A two-helix minibinder against human cadherin-23

Target, a cadherin domain of human cadherin-23: SPFGYNVSVNENVGGGTAVVQVRATDRDIGINSVLSYYITEGNKDMAFRMDRISGEIATRPAPPDRERQSFYHLVATVEDEGTPTLSATTHVYVTIVDENDNAPMF

Starting binder: NPKKAANDARFIRQMKKLIRMITDEIKEIKNASKDDRPALIKTLIYMFTLMAKVIIKYIKDNQ

Predicted starting complex, target first:
Amino acid sequence: SPFGYNVSVNENVGGGTAVVQVRATDRDIGINSVLSYYITEGNKDMAFRMDRISGEIATRPAPPDRERQSFYHLVATVEDEGTPTLSATTHVYVTIVDENDNAPMF
Amino acid sequence: NPKKAANDARFIRQMKKLIRMITDEIKEIKNASKDDRPALIKTLIYMFTLMAKVIIKYIKDNQ
């Protein structure tokens, strides 16, 4: 989404847990191309990994720990194979939630 | 033939990008921890799948 992504991830989820799939549109990059995706900012302590080809962001094996950092603002970039290379960015906001946030409510 | 020249140019650009991406992924796999490596290998497999699709499309476009 060109407007960005807002997602929540439970603390202590296993590594490799899918967080969100970022997708470029033709409007953002132009013609249909071979696209590569990467995180350009905000990936403190390498908490996440982005699949270069699919655009999927997932937790790394040392998953997010709310006590260390409860919020990430990631900037994801996509590039085509053109000459010149066309690129676009989007924003991914990840909130790390307490595993007991589902406590019973009235 | 302008149509063939365009198809050739696009194919070369796409293959160059894919080869670079595969090269960088292999380098990352070599440097990765044991726990990170399976995800990187999965990504590498996707890259070869996309390469095959690019090749097939190029062949079809030139029939």

The site had two parts. Binder helix 1 laid Q14, K17 and L18 against the target loops around V34 and E81. Helix 2 and the far end of helix 1 faced a charged patch, where the target's R49, R52 and R60 lay near its acidic D51 and hydrophobic I53. All structures here, and every gain or loss in binding, were computed rather than measured. Each step began from the best design so far, the parent.

1. K17->Y/L18->H/D35->W/A39->Y decreased predicted affinity. Binder K17 had hydrogen-bonded to target S36 and the backbone of E79 and D80, while binder L18 rested on target V34. Tyrosine probably could not replace lysine's ammonium group, but the variant had no reliable placement, so the cause stayed uncertain.

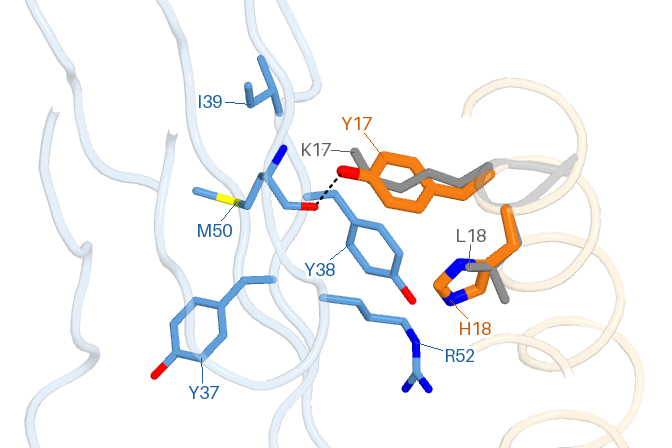
K17->Y/L18->H near target Y37, Y38 and R52, with the old binder laid onto the new pose; old side chains are gray, new ones orange and target residues blue. Here and below, any dashes link polar atoms that lie close in one sampled model; the description keeps to bonds found in a majority of the models.

2. Q14->M/D24->E/A39->E left predicted affinity about the same. Methionine spread along the target's I31 to V34 loop but gave up glutamine's hydrogen bond to target E81. Binder E24 gained a salt bridge to target R52 as binder E25 lost its own. These looked like even trades, and none was kept.

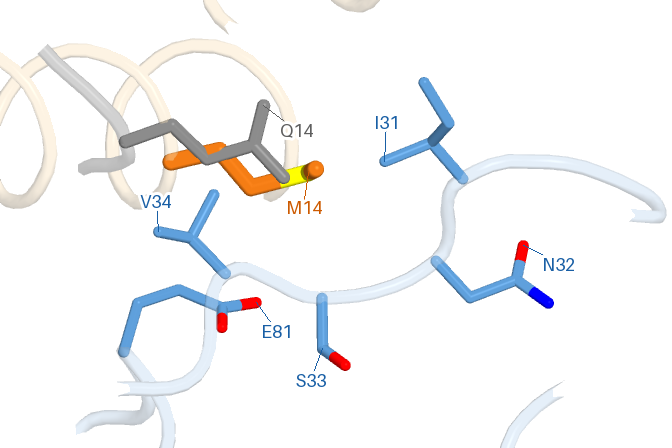
Q14->M with target I31, N32, S33, V34 and E81.

3. K17->V/E28->Y/D35->F was predicted to diminish binding sharply, and no dependable pose emerged. Valine could not supply the lysine's hydrogen bonds, nor tyrosine the salt bridge from binder E28 to target R52. Either loss may have mattered, as may the new ring in the binder's loop.

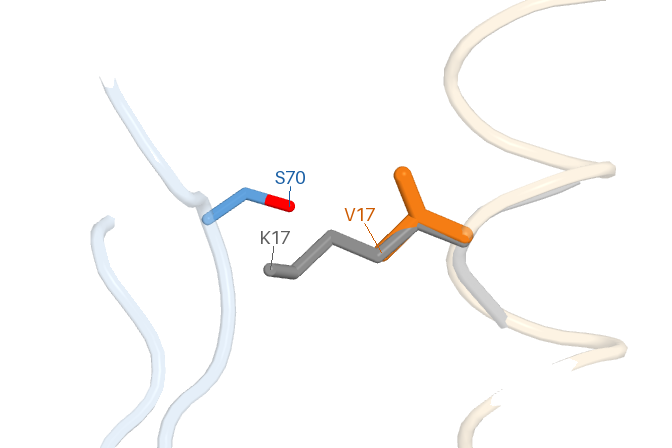
K17->V and target S70, with the old binder laid onto the new pose.

4. D35->E/L40->D/T43->E greatly increased predicted affinity and gave a new parent. On helix 2, D40 turned a packing contact with target R49 into a salt bridge. Where threonine had hydrogen-bonded to target D51, binder E43 paired with target R49 and R52 and bonded to the latter's backbone. Matching these arginines apparently outweighed placing an acid near D51. Binder E35 kept the loop against target P61.

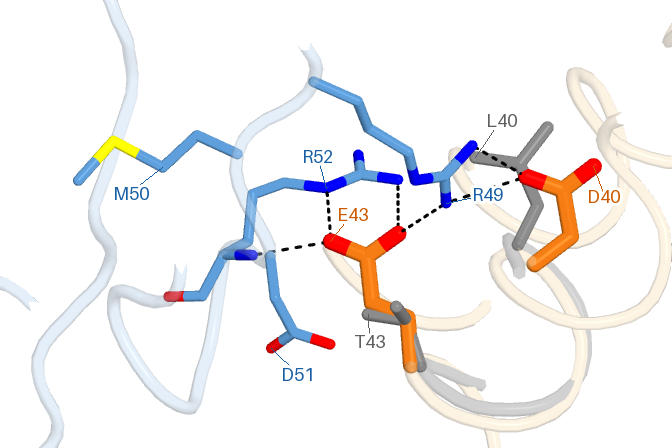
T43->E/L40->D with target R49, D51 and R52.

5. D36->E/F48->L was predicted to boost binding slightly, and both substitutions were carried forward. The longer acid at binder position 36 kept its contacts with target R60 and P61 and added a salt bridge to R49. That seemed the likelier source of the gain, since neither residue at binder position 48 steadily touched the target.

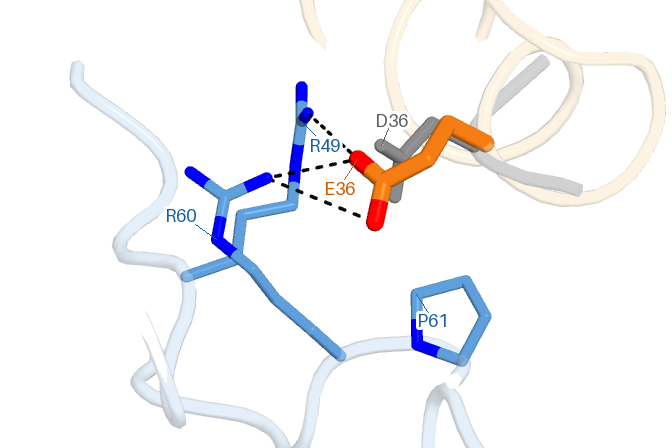
D36->E with target R49, R60 and P61.

6. With E36->D/D40->L/E43->T, predicted affinity fell steeply. All three positions lost their salt bridges to target R49, and position 43 also released target R52. Threonine hydrogen-bonded to target R49 and D51, apparently a poor replacement for charge pairing.

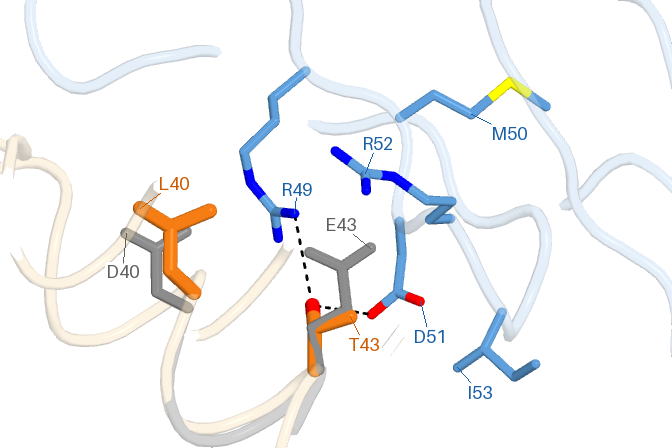
E43->T/D40->L with target R49, D51, R52 and I53.

7. E25->Q/E36->D/E43->T/Y46->R made little difference to predicted binding, so the parent stayed. Binder positions 25, 28 and 43 lost their salt bridges to target R52. However, R46 on helix 2 paired with target D51, which tyrosine had only leaned on, while still covering target I53 and S54. That new pair plausibly offset the losses.

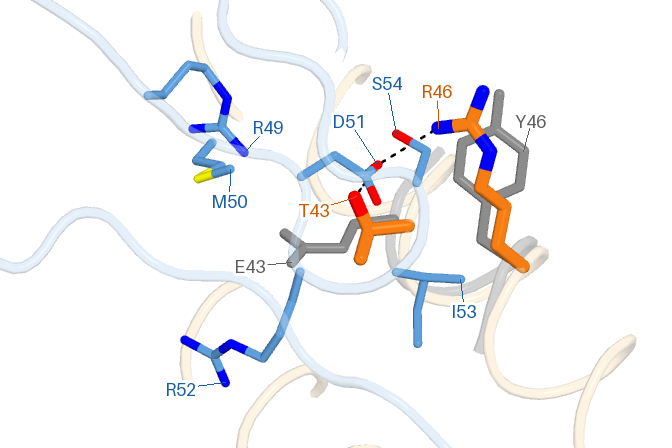
E43->T/Y46->R with target R49, D51, R52, I53 and S54.

8. E43->T/Y46->R alone also held predicted affinity level and was not adopted. Binder T43 again gave up the target arginines, while R46 paired with target D51 and here hydrogen-bonded to target S54. The two additional substitutions in step 7 thus seemed to have had little net effect.

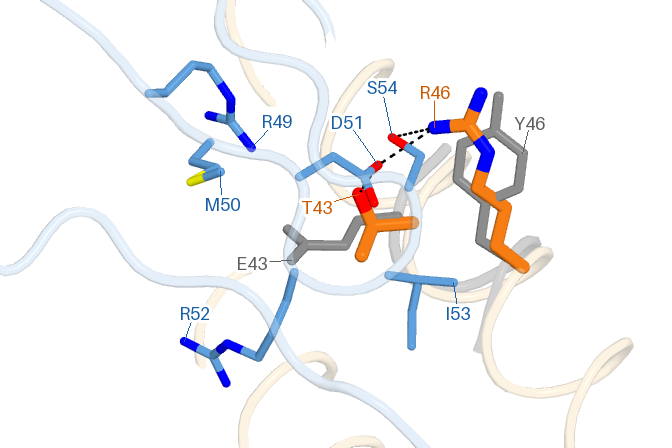
E43->T/Y46->R with the target stretch from R49 to S54.

9. R13->E/Q14->T/K17->Y/M47->E caused a large decrease in predicted affinity. The complex could not be modelled with confidence. Binder Q14 and K17 had supplied hydrogen bonds to the target loops, and M47 had lain against target I53. Besides removing these side chains, the change put acids where they would have faced target E81 and I53, probably unfavorable neighbors.

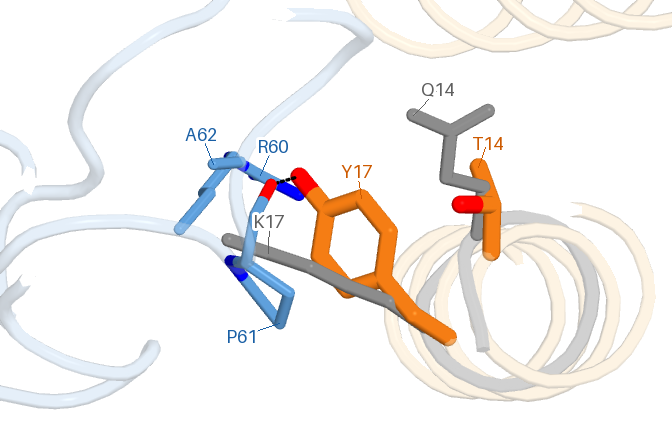
K17->Y/Q14->T near target R60, P61 and A62, with the old binder laid onto the new pose.

10. P2->K/E36->D/E43->T was predicted to diminish binding greatly. Binder position 2 made no lasting contact, and D36 still paired with target R49 and R60. Suspicion therefore fell on the loss of binder E43's salt bridges, this time without R46 to compensate.

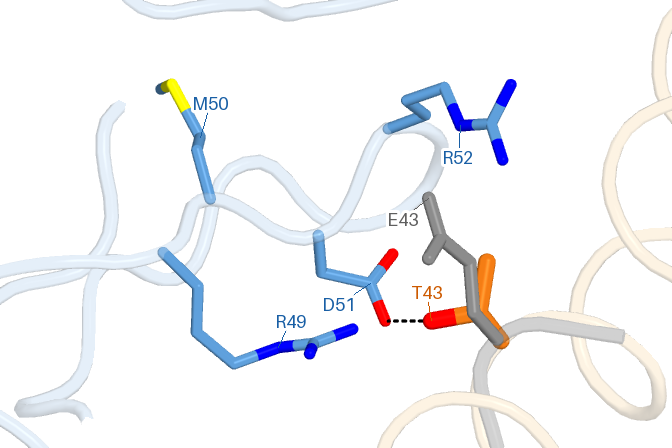
E43->T with target R49, M50, D51 and R52.

11. Predicted affinity also dropped sharply with E35->D/E43->T. The shorter loop residue only grazed target P61, and threonine could not pair with the arginines. Binder E25 and E28 also let go of target R52, and binder E36 of target R49, suggesting that E43 had helped organize a wider charged network.

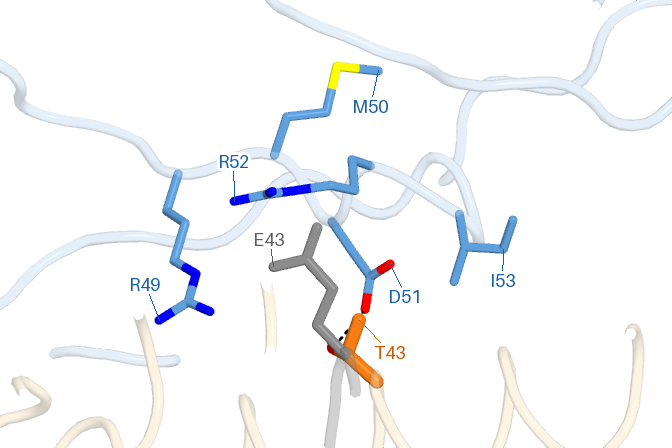
E43->T with target R49, D51, R52 and I53.

12. E28->W/Y46->N strongly decreased predicted affinity. Tryptophan lay against target M46 and R49 but forfeited the salt bridge to target R52. The small asparagine hardly reached target D51 and lost tyrosine's packing on I53 and S54. Both substitutions removed plausible support, and their effects could not be separated.

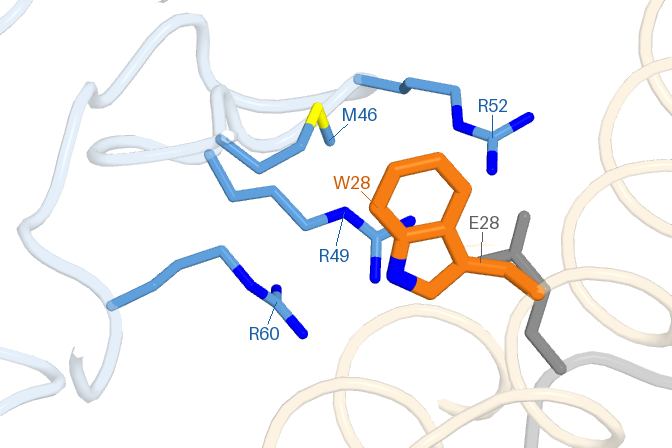
E28->W with target M46, R49, R52 and R60.

13. E35->D/D40->L/E43->T, which undid step 4, was predicted to weaken binding severely. Binder L40 rested on target R49 and T43 hydrogen-bonded to target D51, but the salt bridges from both positions were gone. Retaining binder E36 and L48 was evidently not enough.

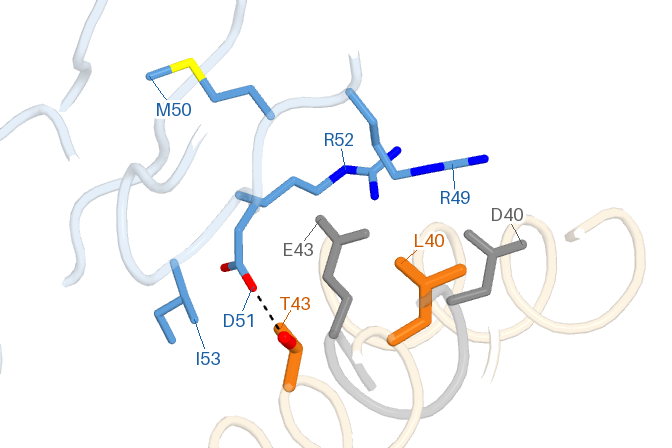
E43->T/D40->L with the target stretch from R49 to I53.

14. P2->K/Q14->K/E25->Q lowered predicted affinity. Binder K14 kept the bond to the backbone of target N32 but lost the one to E81, forming no salt bridge despite the opposite charges. Binder Q25 reduced a salt bridge with target R52 to a hydrogen bond, and binder E28 lost its pairing with that arginine. Small losses at both ends of the site may have added up.

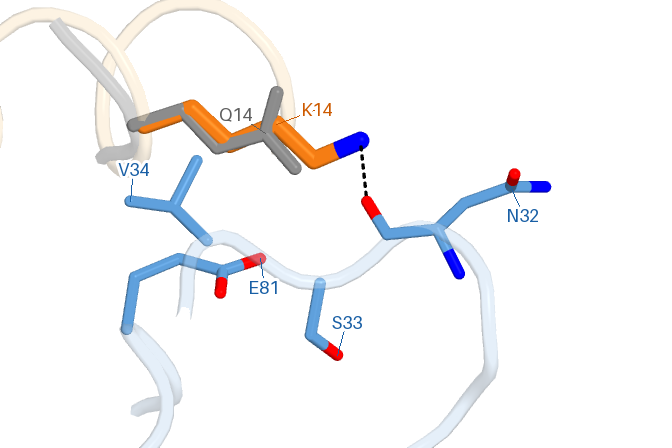
Q14->K with target N32, S33, V34 and E81.

15. After F11->L/E25->Q/Y46->K/K57->E, predicted binding was essentially unchanged, and the parent stood. Binder K46 formed a salt bridge with target D51, as arginine had. This may have balanced the lost bridges from binder positions 25 and 28 to target R52 and the lost contact of binder K57 with target N32. Binder position 11 remained off the interface.

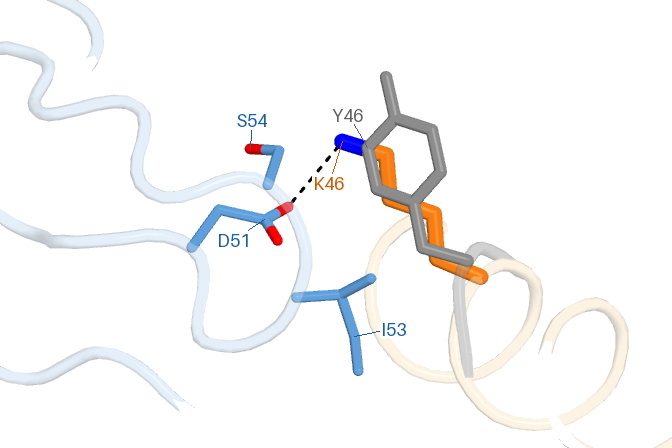
Y46->K with target D51, I53 and S54.

16. E36->D/D40->L/E43->T/Y46->R slightly increased predicted affinity and was kept. Binder R46 paired with target D51 and lay along I53 and S54, while binder E28 and D36 formed salt bridges to target R49. Only Y46->R separated this design from the heavy loss of step 6, so the arginine accounted for the rescue. Its salt bridge, beside the hydrogen bond from binder T43, probably made target D51 an alternative anchor.

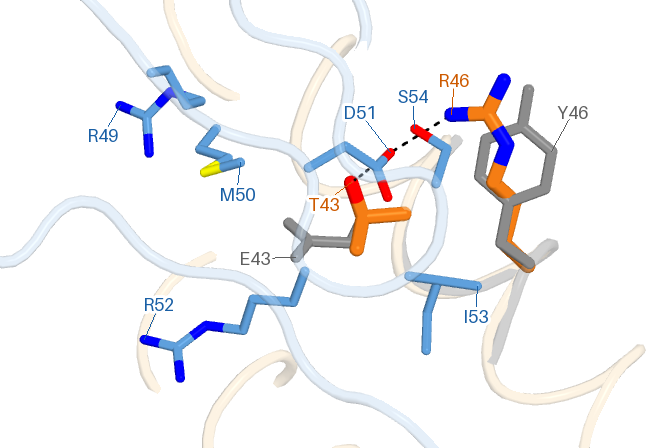
E43->T/Y46->R with target R49, D51, R52, I53 and S54.

The best design came from step 16. It differed from the start by D35->E/Y46->R/F48->L, with a confidently modelled interface and much higher predicted affinity.

Final binder: NPKKAANDARFIRQMKKLIRMITDEIKEIKNASKEDRPALIKTLIRMLTLMAKVIIKYIKDNQ

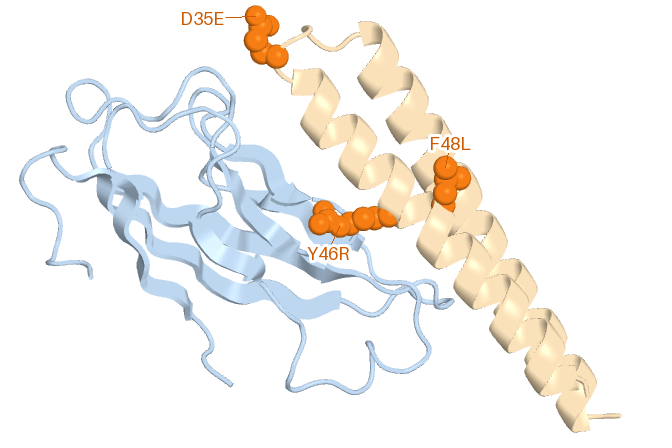
The final complex, with the target pale blue, the binder pale orange and the side chains changed by D35->E/Y46->R/F48->L as orange spheres.

On binder helix 1, the predictions favored hydrogen-bond donors, Q14 and K17, facing the target loops around V34 and E81, although methionine was tolerated at 14. Every variant lacking K17 lost a reliable pose, always alongside other substitutions. Hydrophobic binder L18, M21 and M47 covered target V34 and I53.

At the charged patch, they favored acids at binder positions 28 and 36 facing the target arginines, plus one of two arrangements on helix 2. Either binder D40 and E43 engaged target R49 and R52, or binder T43 and R46 engaged target D51. The clearest thing to avoid was giving up E43 without supplying R46. Aromatic residues at binder positions 28 or 35, asparagine at 46 and an acid at 47 also appeared only in designs predicted to bind less well, though none was tested alone.